# Side-chain swaps in a minibinder against a regulator of G-protein signaling 9-like protein

The target was a regulator of G-protein signaling 9-like protein from Perciformes, the perch-like fishes, and the sequence may represent a single domain.

Target sequence: MTIRRARPDRVQHFRPRMHCLKKLEAVVVEMQSGVKGSEQKLNVTTIPHVITGKDIIAWITNKMKSTTEESEAFGTMLVAYGYIYPLQNHRKLVMCNDSSLYRFQTPYFWPTQKWVAEDSDYAIYLAKRNIRKKGMLEPYEQAHYNHLHEWLNHKWDFIVMQATEQYKYVRGNFH

The site was largely helical, with a hydrophobic surface formed by target L21, L24, V27, M64, F74, M77 and Y81, accompanied by charged K23, K63 and E70. The binder had 81 residues and met this surface with two helices.

Starting binder: MSRREIREELEEIIEGQEWAARAMRRGIDVLENILERQKREGGDEEDEEFIEFIREILEELEEAQREFIKELRREVRRLRR

Co-folded model of the target and the binder:
Amino acid sequence: MTIRRARPDRVQHFRPRMHCLKKLEAVVVEMQSGVKGSEQKLNVTTIPHVITGKDIIAWITNKMKSTTEESEAFGTMLVAYGYIYPLQNHRKLVMCNDSSLYRFQTPYFWPTQKWVAEDSDYAIYLAKRNIRKKGMLEPYEQAHYNHLHEWLNHKWDFIVMQATEQYKYVRGNFH
Amino acid sequence: MSRREIREELEEIIEGQEWAARAMRRGIDVLENILERQKREGGDEEDEEFIEFIREILEELEEAQREFIKELRREVRRLRR
């Protein structure tokens, strides 16, 4: 239980991207605090902090004084870059202005988050990285991944499914 | 795993990155449209500063992604023989 949340600033296990990612994180954190989530049961798994596309779009529209269409495009960009991920219809990485379900995915980018990341958020990040690196995670990443697997085994199928679907759409599997 | 198989997987990754880049460009275009509309209609200064802040961030991300795609394409060329 010593790896509840990774400390990206100490081990550089996330390749530091650009300082601008930290700035974009602030926008996403503000959105996350302003969009009220709820607990949802999907199949047999209970998932906390679930939000709808309608509520995300409403927040963007109010914050930016945008049209609905503009808000959908901006929201879809956040999905494409992995800040928000769909919980249903995982092949469609778009944000829709309806009751479609989403969840924020923020824990591995920012070392000083206002929200405590769930262990499953870090697990999804490492699972995507594991796929991208063909199973060749760095030793510290592998240790964290193995521990999370043991810790979260009751929802591991969900974690792997999310990582696989998010990786496929980012990878460009557009049939 | 053969060189051809590795190359094909890299090509799929490039396609995903290009899709994400198109989503990024569309997000930037949205922000530019909002800024232009606010200049015409007289928007709140604080809102305009926020949107401009995000637009600048996304332009930096777009540049970084373009460089990453270039790196991936260079690797594909190295593997094709």
């Amino acid at each position: 239980m010593t790896i509840r949340r990774a400390r990206p600033d100490r081990v550089q296990h996330f390749r530091p991207r650009m300082h601008c990612l930290k700035k974009l994180e602030a926008v996403v954190v503000e959105m996350q605090s302003g969009v009220k989530g709820s607990e949802q049961k999907l199949n047999v798994t209970t998932i906390p902090h679930v939000i709808t596309g309608k509520d995300i779009i409403a927040w963007i529209t109010n914050k930016m004084k945008s049209t609905t269409e503009e808000s959908e495009a901006f929201g879809t960009m956040l999905v494409a870059y992995g800040y928000i991920y769909p919980l249903q219809n995982h092949r469609k990485l778009v944000m829709c202005n309806d009751s479609s379900l989403y969840r924020f995915q923020t824990p591995y980018f920012w070392p000083t988050q206002k929200w405590v990341a769930e262990d499953s958020d870090y697990a999804i990040y490492l699972a995507k990285r594991n796929i991208r690196k063909k199973g060749m995670l760095e030793p510290y990443e592998q240790a964290h991944y193995n521990h999370l697997h043991e810790w979260l085994n009751h929802k591991w199928d969900f974690i792997v499914m999310q990582a696989t679907e998010q990786y496929k759409y980012v990878r460009g599997n557009f049939h | 795993m053969s060189r051809r198989e590795i190359r094909e997987e890299l090509e799929e990754i490039i396609e995903g990155q290009e899709w994400a880049a198109r989503a990024m460009r569309r997000g930037i275009d949205v922000l530019e449209n909002i800024l232009e509309r606010q200049k015409r209609e007289g928007g709140d200064e604080e809102d305009e500063e926020f949107i401009e802040f995000i637009r600048e961030i996304l332009e930096e991300l777009e540049e970084a992604q373009r460089e990453f795609i270039k790196e991936l394409r260079r690797e594909v060329r190295r593997l094709r023989r």

All structures and binding outcomes here came from computational prediction, and none was measured. Each mutant carried two swaps in the binder and was compared with the baseline, the best design up to that point.

## 1. Positions 13 and 26

With I to K at position 13 and R to M at position 26, the binder was predicted to bind far less readily. In helix 1, I13 had rested against target R171 and R26 against target A73. The mutant could not be placed reliably, so repulsion between the new lysine and target R171 remained only a possible cause.

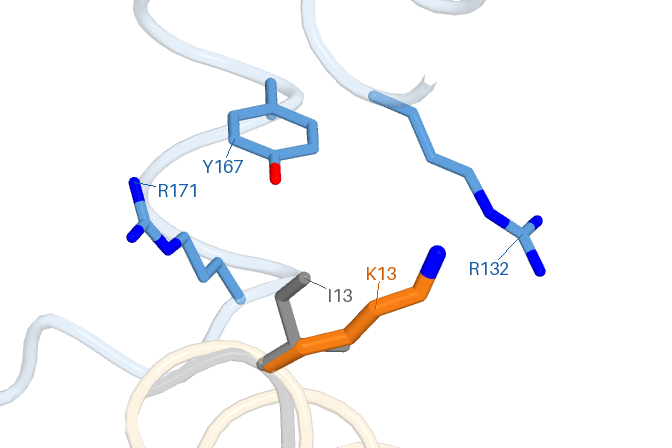
I to K at position 13, overlaid on the earlier pose near target R132, Y167 and R171, with the old side chain gray, the new one orange and target residues blue. Dashes in these pictures mark polar contacts in a single prediction; the discussion ignores those that don't recur across predictions.

## 2. Positions 12 and 37

Swapping E to I at position 12 and R to K at position 37 reduced predicted affinity. Neither residue at position 12 made a lasting contact. Binder R37 had formed a salt bridge with target E70, whereas K37 only grazed target K65 in a shifted pose. Positive charge alone was apparently insufficient, perhaps because lysine lacks arginine's reach and broad hydrogen-bonding head.

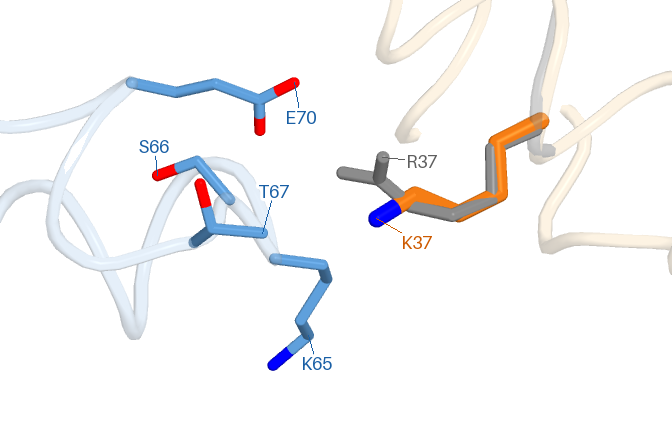
R to K at position 37, with target K65, S66, T67 and E70.

## 3. Positions 17 and 50

Had Q to E at position 17 and F to L at position 50 been adopted, the target would have been held more weakly, according to the prediction. Binder E17 gained a salt bridge with target R17 where glutamine had no stable partner. In helix 2, however, L50 kept target K63 but lost the phenylalanine's contact with M64. The lost packing may have outweighed the new charge pair.

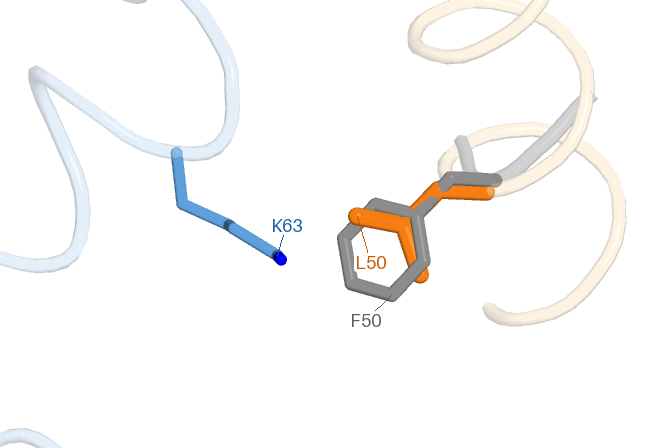
F to L at position 50 beside target K63, with the old binder overlaid on the new pose.

## 4. Positions 53 and 54

The mutant with F to E at position 53 and I to F at position 54 was a keeper, predicted to bind better. Binder F53 had lacked a stable contact, while E53 formed a salt bridge with target K23. The ring of F54 retained the isoleucine's partners, target V27 and F74, and also reached L24 and M64, although binder I57 lost target L24 as the pose moved. Charge pairing or fuller packing could have helped, and both swaps entered the baseline.

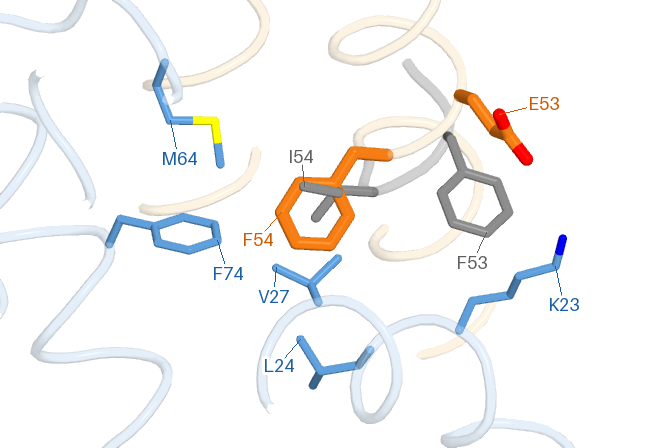
I to F at position 54 and F to E at position 53, with target K23, L24, V27, M64 and F74.

## 5. Positions 37 and 57

For R to L at position 37 and I to K at position 57, the computed verdict was a large loss, with no dependable pose. Leucine could supply neither the salt bridge of binder R37 to target E70 nor its hydrogen bond to the backbone of target K65. Binder I57 had lain against target K23, so a lysine there may also have introduced repulsion.

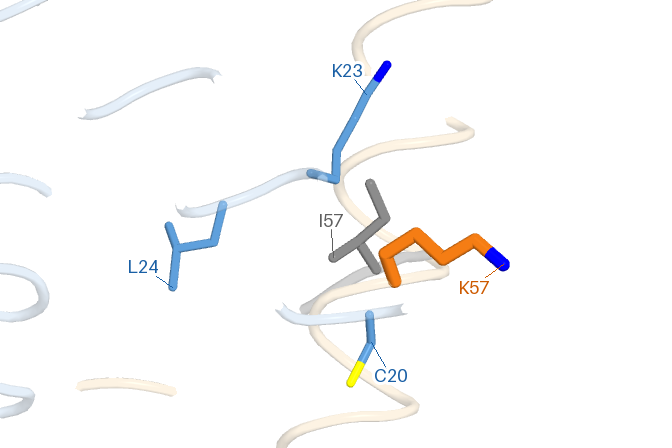
I to K at position 57, with target C20, K23 and L24.

## 6. Positions 21 and 53

Introducing A to G at position 21 and E to A at position 53 gave looser predicted binding. Position 21 only brushed target Y81 either way, while A53 lost contact with target K23. In the shifted pose, binder A20 gained a backbone hydrogen bond to target Y81 and binder W19 left target L93. The missing K23 contact and glycine's tendency to destabilize helices were both plausible causes.

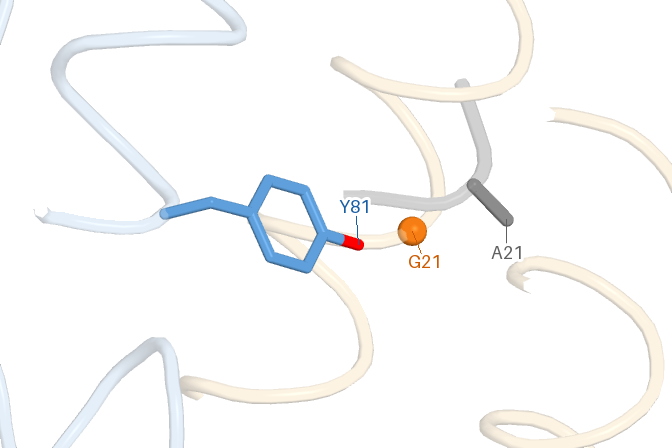
A to G at position 21, with target Y81.

## 7. Positions 58 and 65

Carrying L to I at position 58 and Q to F at position 65, the binder was expected to bind much less readily. Binder I58 kept target M77 and added Y81, while F65 still lay against Y81 but could not replace the glutamine's hydrogen bond. The pose moved, separating binder A20, M24 and L61 from target Y81, M77 and L21, respectively, though L61 gained Y81. Staying hydrophobic at position 58 had not been enough to preserve the surrounding fit.

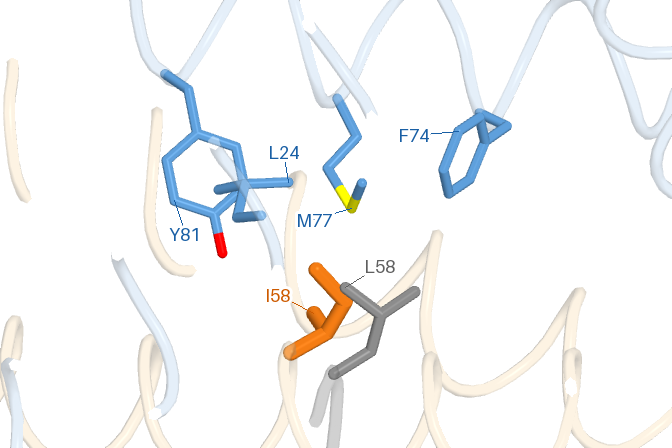
L to I at position 58, with target L24, F74, M77 and Y81.

## 8. Positions 12 and 58

The swaps E to R at position 12 and L to Q at position 58 lowered modelled affinity and produced a different pose. Binder E12, which in the baseline paired with target R171, gave way to an arginine that touched target E118 and paired with D121. Binder Q58 hydrogen-bonded to target Y81 instead of packing against M77. These polar contacts apparently did not compensate for those lost.

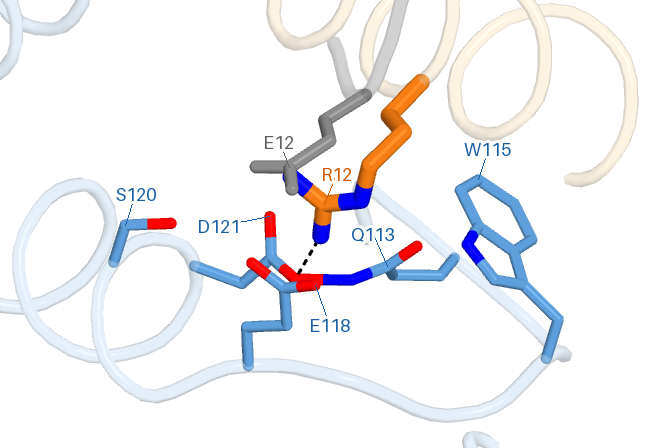
E to R at position 12, with target Q113, W115, E118, S120 and D121 and the old binder overlaid on the new pose.

## 9. Positions 58 and 65

Had L to S at position 58 and Q to M at position 65 been adopted, the predicted hold on the target would have been far weaker. Neither new residue made a lasting contact, so the packing against target M77 and the hydrogen bond to Y81 both vanished. As the pose shifted, binder L61 reached target Y81, but binder A20, F50 and I51 lost target Y81, K63 and M64, respectively. Serine was probably too small and polar to replace leucine, and methionine lacked glutamine's amide.

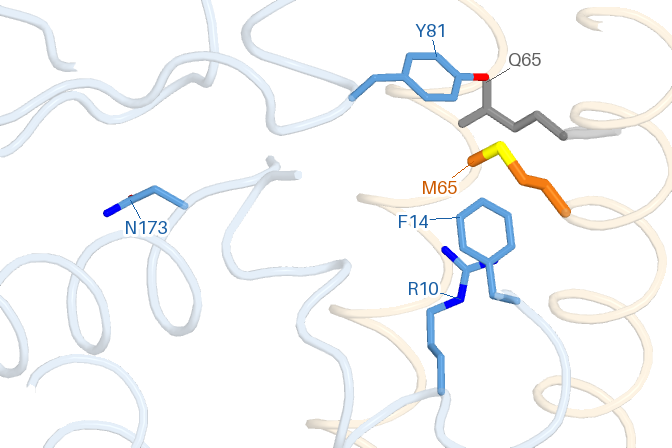
Q to M at position 65, with target R10, F14, Y81 and N173.

## 10. Positions 20 and 24

The mutant with A to H at position 20 and M to F at position 24 was dropped, with much worse predicted binding and no trustworthy pose. Binder A20 and M24 had both sat against target Y81, with M24 also covering M77. Two rigid rings may have crowded a surface that accommodated a methyl group and a flexible chain.

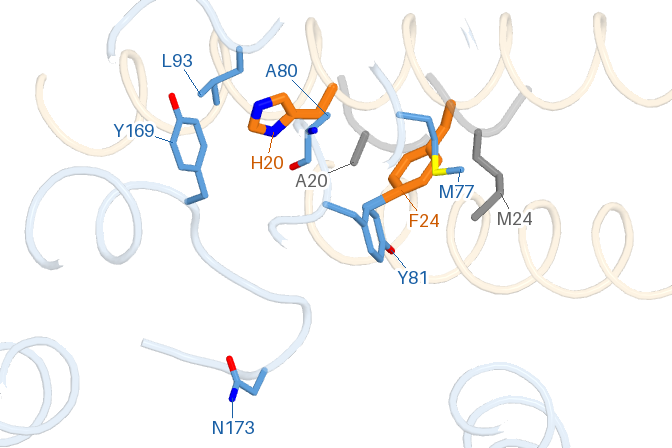
A to H at position 20 and M to F at position 24, with target M77, A80, Y81, L93, Y169 and N173.

## 11. Positions 19 and 20

For W to L at position 19 and A to W at position 20, the predicted verdict was a heavy loss. Binder W19 had covered target A80 and L93, whereas L19 met target W115 in a displaced pose. Binder W20 still touched target Y81, but binder Q65 no longer packed there. Moving the bulky ring along by one position probably disrupted the fit around that tyrosine.

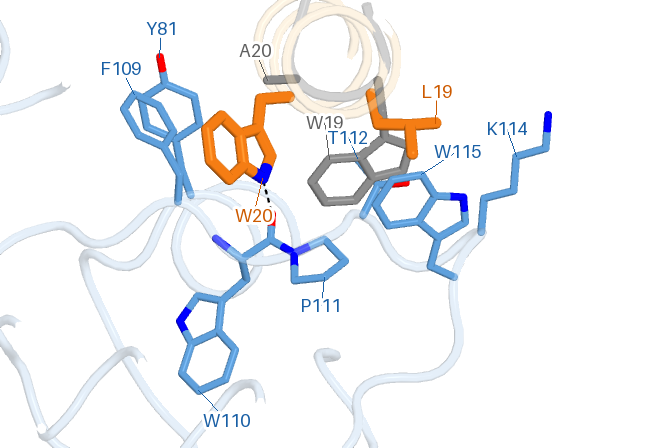
A to W at position 20 and W to L at position 19, with target Y81, F109, W110, P111, T112, K114 and W115 and the old binder overlaid on the new pose.

## 12. Positions 58 and 68

Introducing L to F at position 58 and F to Y at position 68 led to much looser computed binding. Binder F58 kept target M77 and added L24 and F74, while Y68 lost the phenylalanine's faint contact with target H13 and R17. The pose shifted, bringing binder I34 onto target E70 and taking binder F54 off target L24. The neighboring rings at positions 54 and 58 may have competed for space.

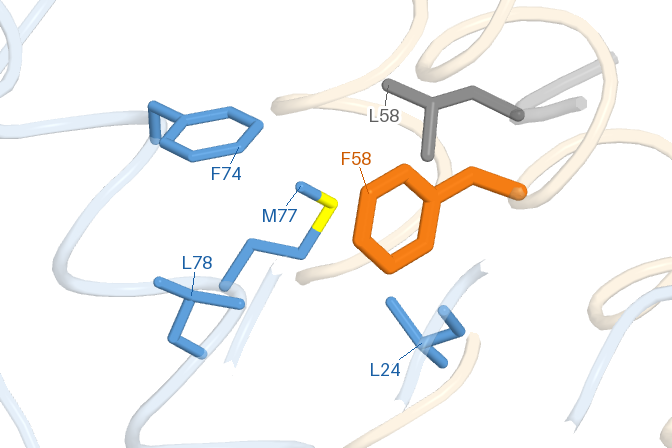
L to F at position 58, with target L24, F74, M77 and L78.

## 13. Positions 20 and 50

With A to L at position 20 and F to R at position 50, the binder was predicted to bind far less readily. Binder L20 extended beyond target Y81 to A80, Y169 and V170, and made a backbone hydrogen bond to Y81. Binder R50, however, replaced packing against target K63 and M64 with a positive charge close to K63. Binder I51 and Q65 lost their packing on target M64 and Y81 as the pose moved. Repulsion at position 50, bulk at position 20, or both could have been responsible.

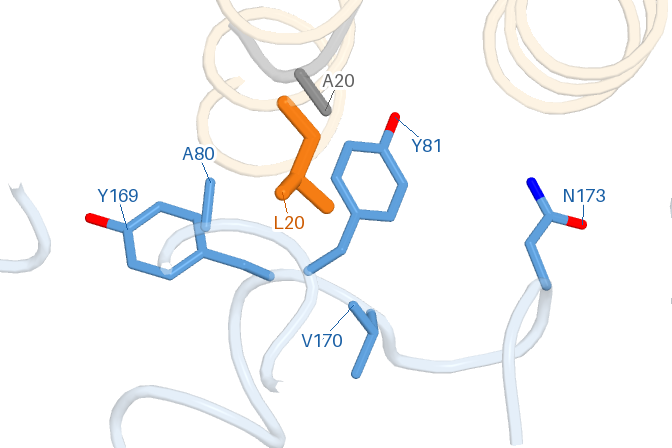
A to L at position 20, with target A80, Y81, Y169, V170 and N173.

## 14. Positions 6 and 27

Swapping I to E at position 6 and G to A at position 27 enhanced predicted affinity. Position 6 had no stable target contact in either form. Binder G27 had only skimmed target M77, whereas A27 nestled against both F74 and M77 in a shifted pose. The methyl group plausibly filled a small gap and steadied helix 1, although a contribution from E6 could not be excluded. Both swaps joined the baseline.

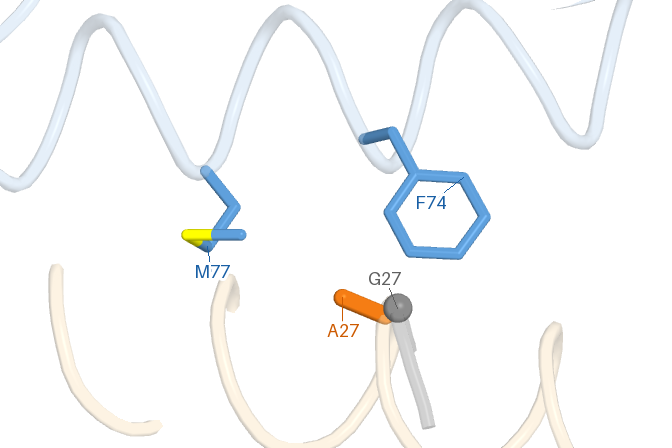
G to A at position 27, with target F74 and M77.

## 15. Positions 60 and 78

Had E to Q at position 60 and R to E at position 78 been adopted, the target was expected to be held about as tightly. Despite a shift in pose, binder Q60 lay against target C20 as the glutamate had, suggesting that this contact needed no charge. Position 78 stayed without a lasting partner, and the baseline was retained.

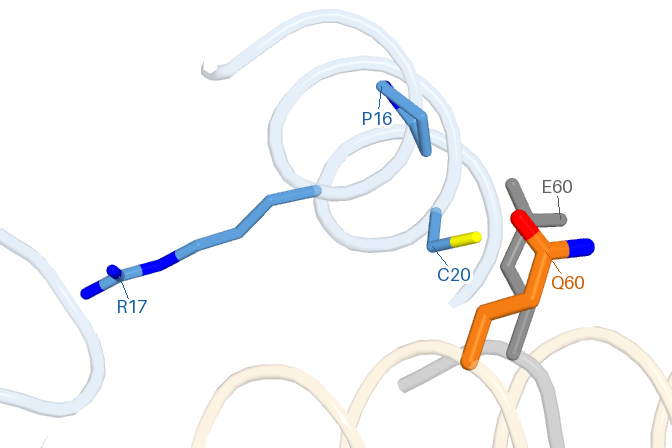
E to Q at position 60, with target P16, R17 and C20.

## 16. Positions 53 and 54

The mutant with E to F at position 53 and F to I at position 54 showed essentially no predicted gain or loss. Binder F53 packed against target K23 in place of the salt bridge, and I54 kept target V27 and F74 while giving up L24 and M64. Binder L58 picked up target L24 and binder I34 met target E70, perhaps compensating. This reversal of mutant 4 suggested that its advantage depended on context and faded once E6 and A27 were present. The baseline kept E53 and F54.

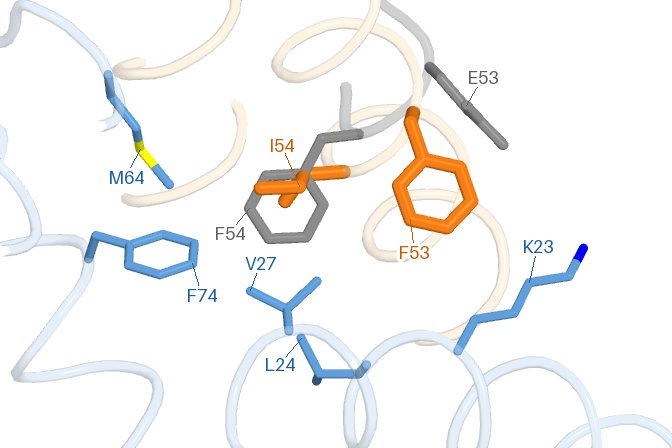
F to I at position 54 and E to F at position 53, with target K23, L24, V27, M64 and F74.

## 17. Positions 24 and 30

For M to W at position 24 and V to N at position 30, the modelled verdict was a large loss. Both positions kept their target partners, M77 and Y81 for W24 and E70 for N30. In the shifted pose, binder I34 gained target E70, but binder A23 left target M77 and binder Q65 lost its hydrogen bond to Y81. The tryptophan may have wedged these contacts apart, and asparagine may have weakened the helix.

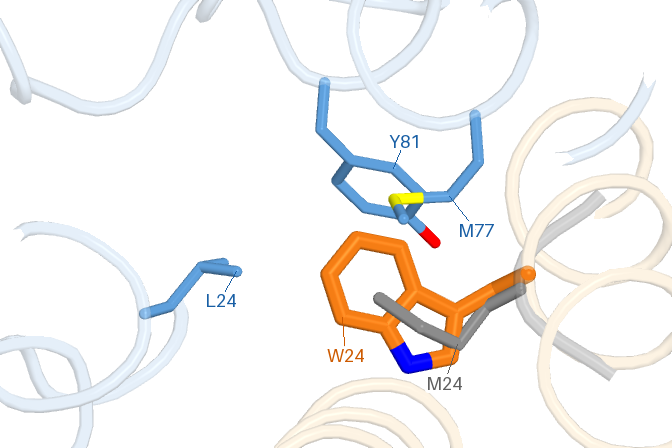
M to W at position 24, with target L24, M77 and Y81 and the old binder overlaid on the new pose.

## 18. Positions 34 and 50

Introducing I to F at position 34 and F to W at position 50 gave looser predicted binding. Position 34 moved from target S66 to M64 and K65, while position 50 kept target V27 but traded K63 for K23. Binder W19 gained target Y169 and binder N33 hydrogen-bonded to target E70, yet binder I51 and L58 lost target M64 and M77. The larger rings probably pushed helix 2 out of its close fit.

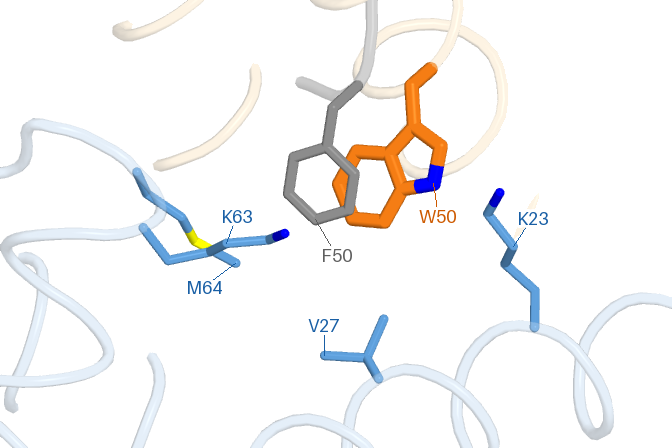
F to W at position 50, with target K23, V27, K63 and M64.

## The final design and what the predictions favored

The best design was mutant 14, which combined I to E at position 6, G to A at position 27, F to E at position 53 and I to F at position 54. It was predicted to bind far better than the starting binder, and its interface was modelled with confidence.

Final binder: MSRREEREELEEIIEGQEWAARAMRRAIDVLENILERQKREGGDEEDEEFIEEFREILEELEEAQREFIKELRREVRRLRR

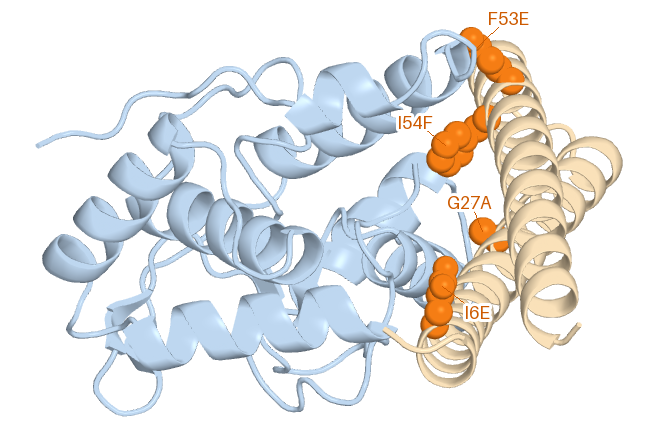
The whole final complex, with the target pale blue, the binder pale orange and side chains that differ from the start as orange spheres.

Because swaps came in pairs, preferences at single positions remained inferences. The predictions favored a closely fitted hydrophobic center. In binder helix 1, this meant small A20, A23 and A27 and flexible M24 against target F74, M77 and Y81, with the large W19 covering target T76, A80 and L93. In helix 2, it meant F50 against target V27 and K63, I51 against M64, leucine at position 58 against M77, and L61 against C20, L21 and L24. Position 54 suited a hydrophobic residue, with F54/E53 and I54/F53 performing similarly in the final background.

Among polar contacts, the predictions favored binder R37 for target E70 and the K65 backbone, and binder Q65 for target Y81. They disfavored mutants with larger residues at positions 20 and 24, any tested replacement of L58 or F50, or positive charges beside target K23, K63 and R171. Additional contacts were a poor guide to predicted affinity when they came at the expense of the existing fit around target M64, M77 and Y81.